Side-chain replacements in a minibinder against a PRC-barrel domain protein

The target was a PRC-barrel domain containing protein from Dactylosporangium.

Target sequence: MFTDPYQVWQWRTGTDTAVATGTRDLGGFRVEAADRFVGTVDDSSSVLGTTCLVVDNDPWIPGRKMILPAGTVDDVDCAGRTVHLDRTSDQIRESPDYDPTTFARPHYYDQVAHYFAGTYRR

Starting binder sequence: SYEALEALFQLHQAVYIVMNARFREEMRRGGASPELRRRFVAMRQRHARIFILLLRALRAAWEAEQ

Predicted complex (target, then binder):
């Protein structure tokens, strides 16, 4: 049974209320995939709303940014300033690249939703 | 139509950017009342719901035009 792709834009049940509502600024937090560090939350991440994070994959992938739908976040450790994902670094590498000029283009977000809805947590 | 929904999505994102910047400035100044804070939480949650709704509608409109 396939999951509705657009549910990826929702934080998981149990997420800290301040995180889920965008009250806590996650800019600068480390981002850990299931298997390794993959970058940091971009300081401009809140510009897109509360459905996702902008991640700067530098230095792992120099110059690359990407969008993480909120539903891919497994846990947010506010004390350790770390976002934990249940996706692998290979799945993050293969996700659509984020170009800031596309922030208002709905086709990009549709691509992201369908990509992450098709990935399997490990 | 797809074009009309796309324009609405772009407007929705632009309005959110302005409202979020206003909220962040008010929070930075330390002047936000509990009532104002609840209103901005509700605004952000409504934005997220409309974001999702518009993406679904855009997909449906695109598919209907194939």
């Amino acid at each position: 049974m396939f999951t509705d792709p657009y549910q990826v834009w929702q934080w998981r049940t149990g997420t800290d209320t301040a995180v889920a509502t965008g009250t806590r600024d996650l800019g600068g937090f480390r981002v850990e995939a299931a298997d390794r560090f993959v970058g940091t939350v971009d300081d401009s991440s809140s510009v897109l709303g509360t459905t996702c994070l902008v991640v700067d994959n530098d230095p792992w992938i120099p110059g690359r940014k990407m969008i993480l739908p909120a539903g891919t976040v497994d846990d947010v450790d506010c004390a350790g300033r770390t976002v934990h994902l249940d996706r692998t670094s290979d799945q993050i590498r293969e996700s659509p690249d984020y170009d800031p000029t596309t922030f208002a283009r709905p086709h990009y977000y549709d691509q992201v939703a369908h990509y992450f809805a098709g990935t399997y947590r490990r | 139509s797809y074009e009309a929904l796309e324009a609405l999505f772009q407007l929705h994102q632009a309005v959110y950017i302005v409202m979020n910047a206003r909220f962040r400035e008010e929070m930075r100044r330390g002047g936000a009342s509990p009532e104002l804070r609840r209103r901005f939480v509700a605004m952000r949650q409504r934005h997220a719901r409309i974001f999702i709704l518009l993406l679904r509608a855009l997909r449906a409109a695109w598919e209907a035009e194939q």

Nothing was measured in the lab; every structure and effect below is a computed prediction.

1. The first mutant had aspartate in place of Phe9 on the binder's first helix and asparagine in place of Arg56 on its second. The predicted binding outlook was strongly negative. Phe9 had rested against the target's Ala104, Pro106 and Tyr109, while Arg56 had formed a salt bridge with target Asp4 and touched target Tyr6. The mutant could not be placed reliably on the target. Putting a charge on a largely nonpolar patch and removing a salt bridge could both be costly, but their effects were not separated. The starting design remained the running best.

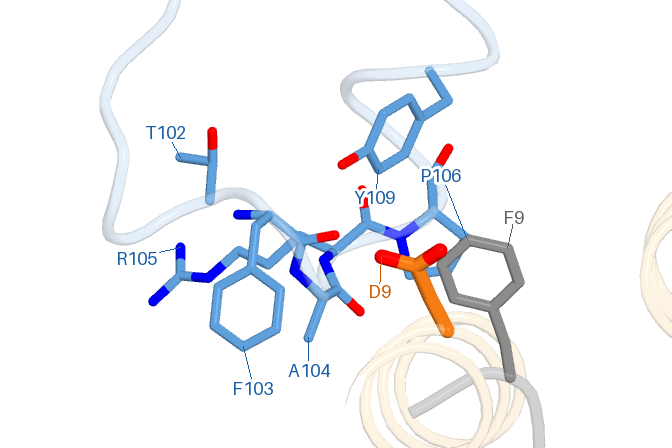
Aspartate in place of Phe9, overlaid on the earlier design's pose near target Ala104, Pro106 and Tyr109, with the old side chain gray, the new one orange and target residues blue. In every panel, a dashed line is a polar contact in that particular model; a bond that most other predictions lack is treated as absent in the text.

2. The mutant with asparagine in place of Arg44, on the binder's second helix, was predicted to be a stronger binder than the running best. Both side chains hydrogen-bonded to the backbone of target Thr21 and touched target Thr50. Elsewhere, binder Tyr16 gained contact with target Leu48, and binder Phe40 with target Thr23. The shorter amide may have let the surfaces settle together while preserving the hydrogen bond. This mutant became the running best.

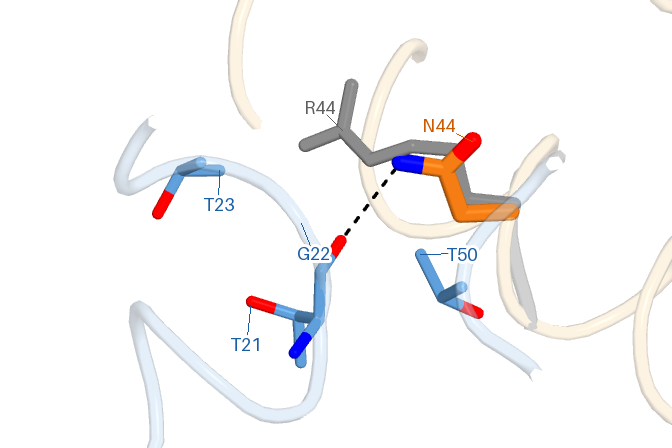
Asparagine in place of Arg44, with target Thr21, Gly22, Thr23 and Thr50.

3. As for the mutant with leucine in place of Val41 and tyrosine in place of Gln45, both on the binder's second helix, it was predicted to bind about the same. Leucine kept valine's contact with target Thr21 and also reached Thr23. Glutamine had only grazed target Thr21, and tyrosine found no consistent partner. Binder Tyr16 meanwhile lost contact with target Val47, so gains and losses may have cancelled. Neither replacement was kept.

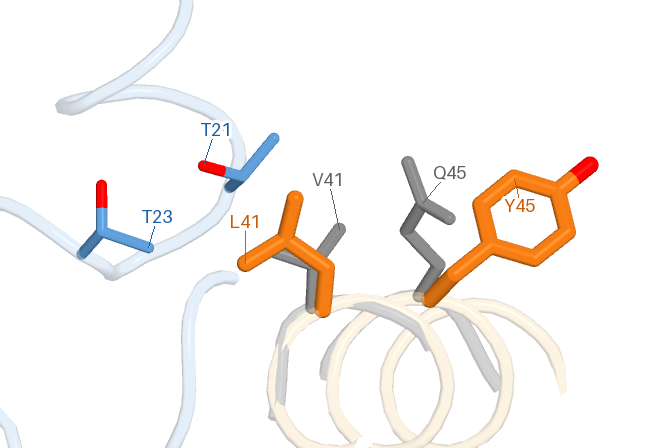
Leucine in place of Val41 and tyrosine in place of Gln45, with target Thr21 and Thr23.

4. Swapped into the running best, proline in place of Glu6 did not alter predicted binding. Glutamate had leaned on target Pro106, which the new proline only brushed, while binder Arg59 gained a hydrogen bond to target His114. Proline usually disrupts helices, but may have been tolerated because it sat near the start of the first one. It was not carried forward.

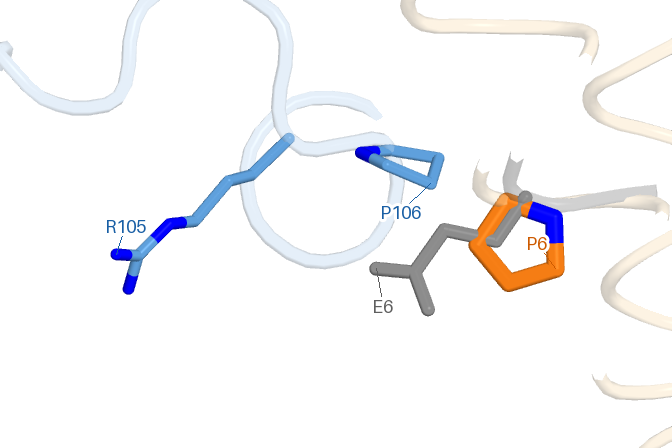
Proline in place of Glu6, with target Arg105 and Pro106.

5. Here alanine in place of the binder's Val41 was examined. Predicted binding was unaffected. Alanine still reached target Thr21, and binder Gln45 now met that residue too, although binder Ile52 lost contact with target Gln10. Together with the leucine mutant, this suggested that size mattered little among nonpolar side chains at position 41. Valine stayed.

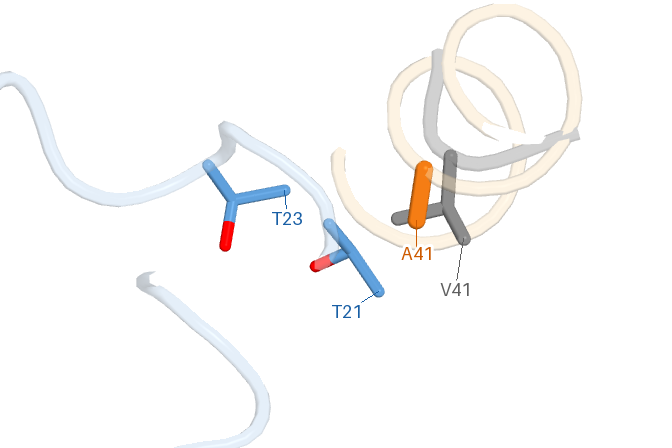
Alanine in place of Val41, with target Thr21 and Thr23.

6. With methionine in place of Arg59 on its second helix, the binder was predicted to be a looser partner. Arginine had made a salt bridge with target Asp110 and lain against His114. Methionine touched target Pro106 and Asp110, but had no charge to pair with the aspartate. Binder Phe9 and Gln10 also lost contact with target Ala104. The missing ion pair was a likely cause of the decline, and arginine was retained.

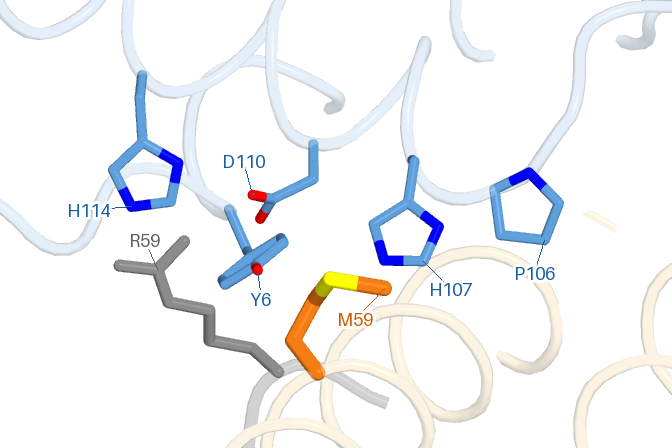
Methionine in place of Arg59, with target Tyr6, Pro106, Asp110 and His114.

7. For serine in place of Gln13 together with glutamine in place of Arg24, both on the binder's first helix, the predicted outlook was neutral. Gln13 had skimmed target Leu48 and Tyr109, whereas serine met target Phe103. Arg24 had hydrogen-bonded to target Ser46, and its replacement made no lasting contact. Other binder residues lost contacts with target Leu48, Gln10 and His114. The contacts did not explain why these losses cost so little. Both replacements were dropped.

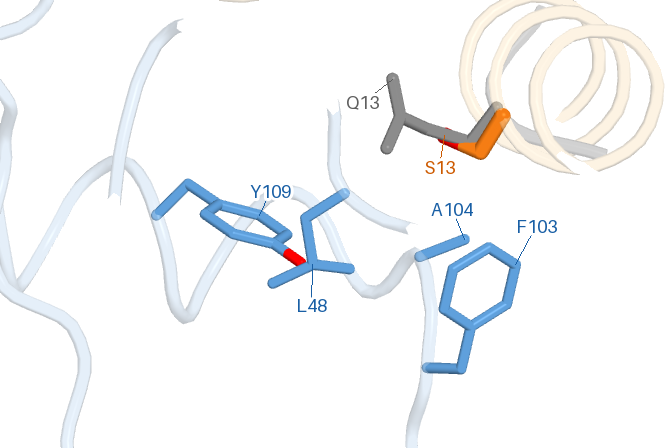
Serine in place of Gln13, with target Leu48, Phe103, Ala104 and Tyr109.

8. The mutant with alanine in place of Ile17 and histidine in place of Asn20, on the binder's first helix, was modelled as a stronger binder than the running best. Isoleucine had contacted target Val47 and Phe103, while alanine hardly reached Val47. One helical turn away, asparagine had only grazed target Ser46 and Val47; histidine lay against both and hydrogen-bonded to Ser46. Binder Glu6 also gained a salt bridge with target Arg105, and binder Gln13 a hydrogen bond to the backbone of target Leu48. The small alanine may have made room for a ring able both to pack and to hydrogen-bond, but neither replacement was tested alone. Both joined Asn44 in the running best.

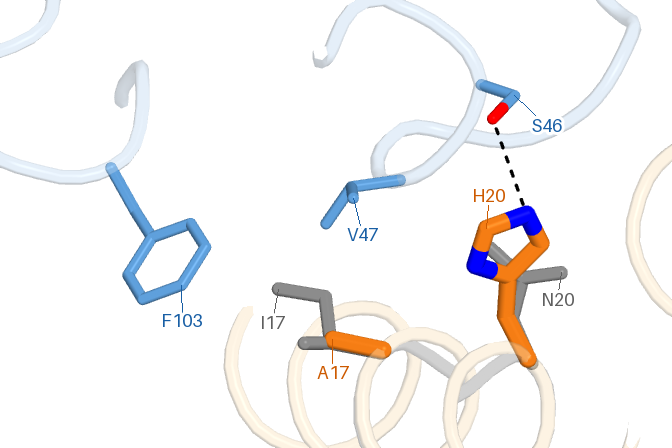
Histidine in place of Asn20 and alanine in place of Ile17, with target Ser46, Val47 and Phe103.

9. Turning to glutamate in place of Asn44 with lysine in place of Arg56, this version of the binder was predicted to bind far worse. Lysine preserved arginine's salt bridge with target Asp4 and its contact with Tyr6. Glutamate touched target Thr21 and Thr50 but lacked asparagine's hydrogen bond to the Thr21 backbone. An amide can donate a hydrogen bond and a carboxylate cannot, which made glutamate the likelier cause, though lysine could have contributed. Neither was kept.

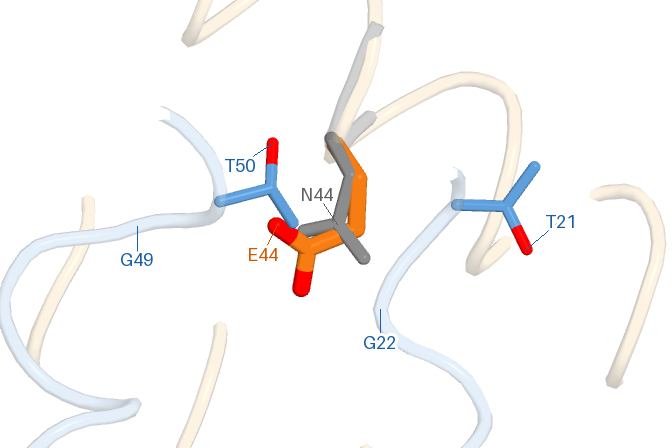
Glutamate in place of Asn44, with target Thr21, Gly22, Gly49 and Thr50.

10. Introduced into the running best, leucine in place of Arg37 left computed binding about where it was. Both side chains made only glancing contact with Thr23, in a target loop. This second-helix position apparently lay too near the edge of the interface for its charge to matter. Arginine stayed.

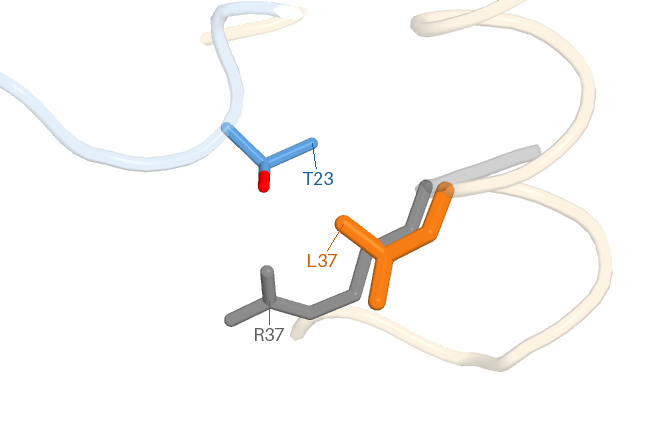
Leucine in place of Arg37, with target Thr23.

11. Threonine in place of Ile52, on the binder's second helix, was examined next. Modelled binding was essentially unaffected. Isoleucine had sat against target Trp9 and Gln10, while threonine met target Tyr6 instead. Threonine is smaller and more polar but similarly branched, and its new aromatic neighbour may have compensated for the old one. The running best kept isoleucine.

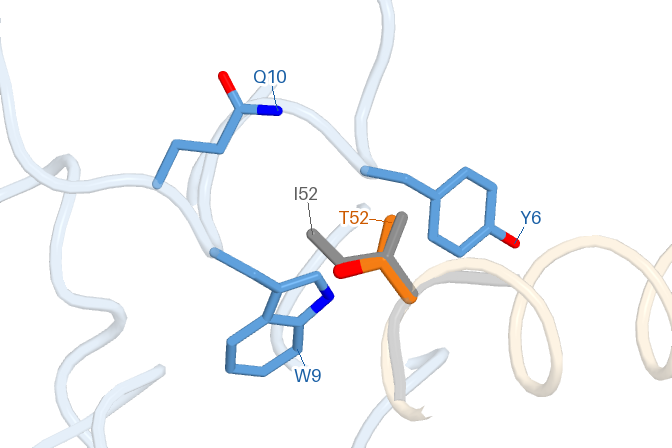
Threonine in place of Ile52, with target Tyr6, Trp9 and Gln10.

12. Given tryptophan in place of Phe9 and leucine in place of Phe51, the binder was predicted to be about as tight a partner as before. Tryptophan kept the contacts with target Pro106 and Tyr109, added Arg105 and hydrogen-bonded to the backbone of Ala104. On the second helix, Phe51 had nestled against target Trp9, Thr51 and Tyr109, but leucine only brushed the latter two. Binder Gln13 lost its hydrogen bond to target Leu48. A gain at one site may have masked a loss at the other. Neither replacement was adopted.

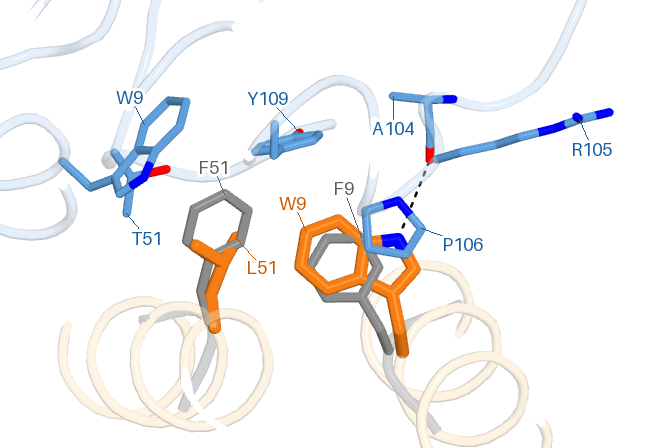
Tryptophan in place of Phe9 and leucine in place of Phe51, with target Trp9, Thr51, Ala104, Pro106 and Tyr109.

13. With lysine in place of the binder's Arg37, the computed binding outlook was neutral. Arginine had scarcely reached target Thr23, and lysine had no regular partner. Like the leucine result, this suggested that the position contributed little. The running best was unchanged.

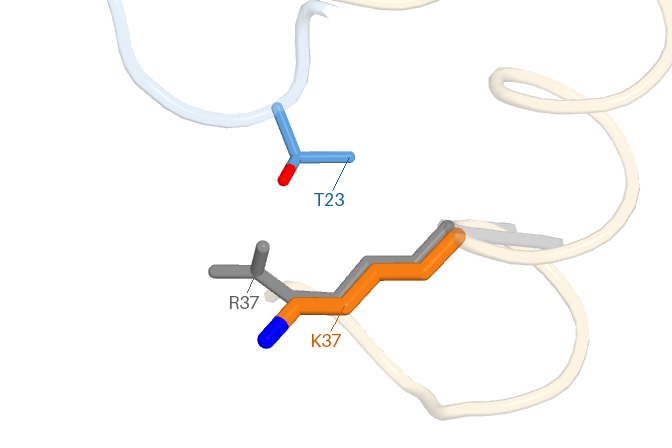
Lysine in place of Arg37, with target Thr23.

14. The mutant with serine in place of Leu58, on the binder's second helix, was predicted to bind no differently from the running best. Serine maintained leucine's contact with target Pro106, and binder Phe9 picked up target Ala104 and Arg105. A large hydrophobic side chain seemed unnecessary here, perhaps because other binder residues also covered the proline. Serine was not carried forward.

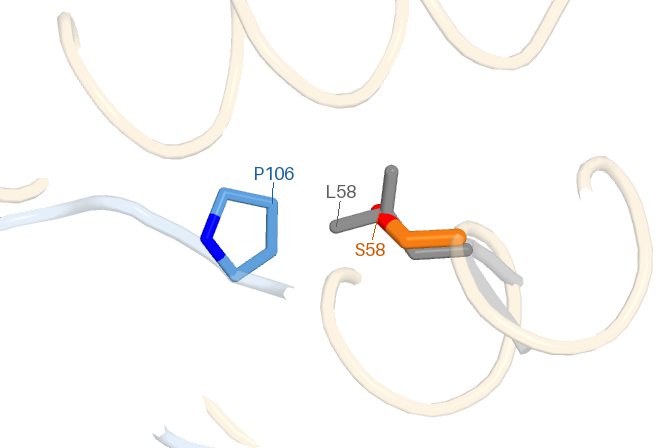
Serine in place of Leu58, with target Pro106.

15. As for asparagine in place of Gln10 on the binder's first helix, the mutant was expected to bind about the same. Glutamine had lightly touched target Arg105, and the shorter amide touched target Pro106 just as lightly. Neither appeared to supply much of the interface, and glutamine remained.

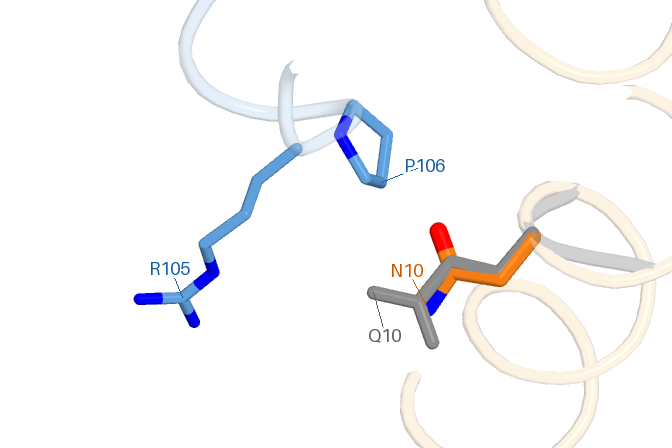
Asparagine in place of binder Gln10, with target Arg105 and Pro106.

16. Swapped into the running best together, isoleucine in place of Glu6 and asparagine in place of Tyr16 impaired predicted binding. Isoleucine could not form glutamate's salt bridge with target Arg105 and hardly met Pro106. Tyrosine had spread across target Val47, Leu48 and Gly49, where asparagine offered only a hydrogen bond to the Val47 backbone. Binder Gln13 traded its hydrogen bond to target Leu48 for contact with Phe103, and binder His20 left target Val47 and moved its hydrogen bond to the Ser46 backbone. Binder Phe9 regained target Ala104. Lost charge pairing, lost aromatic packing or both could explain the decline, and neither replacement was kept.

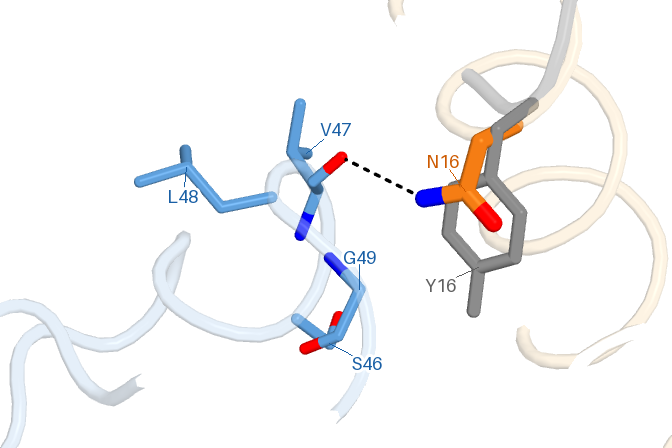
Asparagine in place of Tyr16, with target Ser46, Val47, Leu48 and Gly49.

17. Here aspartate in place of the binder's Asn44 was examined. Predicted binding was diminished. Aspartate touched target Thr21 and Thr50 and hydrogen-bonded to Thr50, but the bond to the Thr21 backbone was gone. Binder Gln10 gained a hydrogen bond to the backbone of target Ala104, binder Phe23 met target Thr23, and binder Phe40 shifted from target Thr23 to Gly22. Because aspartate and asparagine are nearly the same shape, the result pointed to the added charge or the missing hydrogen-bond donor. Asparagine stayed.

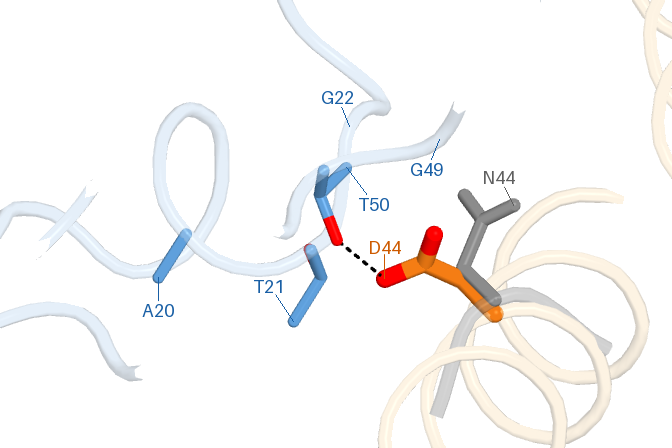
Aspartate in place of Asn44, with target Thr21, Gly22, Gly49 and Thr50.

18. With threonine in place of Leu58, the binder was modelled as neither a tighter nor a looser partner. Threonine rested on target Pro106 as leucine had, and binder Arg59 added packing against target Asp110. As with serine, a small polar side chain seemed sufficient. The replacement was not kept.

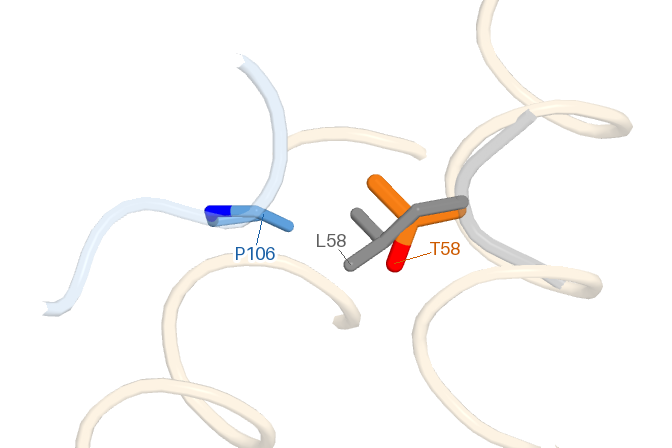
Threonine in place of Leu58, with target Pro106.

The best design overall was mutant 8, which carried alanine in place of Ile17, histidine in place of Asn20 and asparagine in place of Arg44. It was predicted to bind better than the starting design, and its interface was modelled with confidence.

Final binder sequence: SYEALEALFQLHQAVYAVMHARFREEMRRGGASPELRRRFVAMNQRHARIFILLLRALRAAWEAEQ

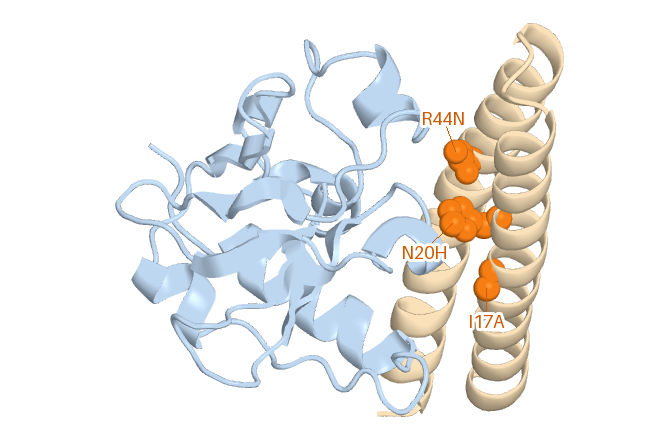
The whole final complex, with the target pale blue, the binder pale orange and the side chains that differ from the start shown as orange spheres.

The predictions favored a binder with a hydrophobic centre flanked by charge pairs. Binder Phe9, Phe51 and Leu55 together covered target Tyr6, Trp9, Pro106 and Tyr109, although Leu55 was never varied and tryptophan at 9 with leucine at 51 was tolerated. Around them, binder Glu6, Arg56 and Arg59 paired with target Arg105, Asp4 and Asp110, respectively. The case for a positive charge was clearest at 59, where it was removed on its own.

Beyond that patch, the predictions favored a compact, neutral hydrogen-bond donor at binder position 44, facing the backbone of target Thr21: asparagine did better than arginine, and both mutants with an acid there did worse than asparagine. Along target Ser46 to Gly49, they favored the binder's aromatic Tyr16 with a small Ala17 and a hydrogen-bonding His20, though all of that evidence came from paired replacements. Binder positions 10, 37, 41, 52 and 58 accepted the replacements tried without clear gain or loss. The changes to avoid, on these predictions, were an acid at 44, loss of the charge at 59, and the paired removal of an aromatic ring and a salt bridge, whether at 9 and 56 or at 16 and 6.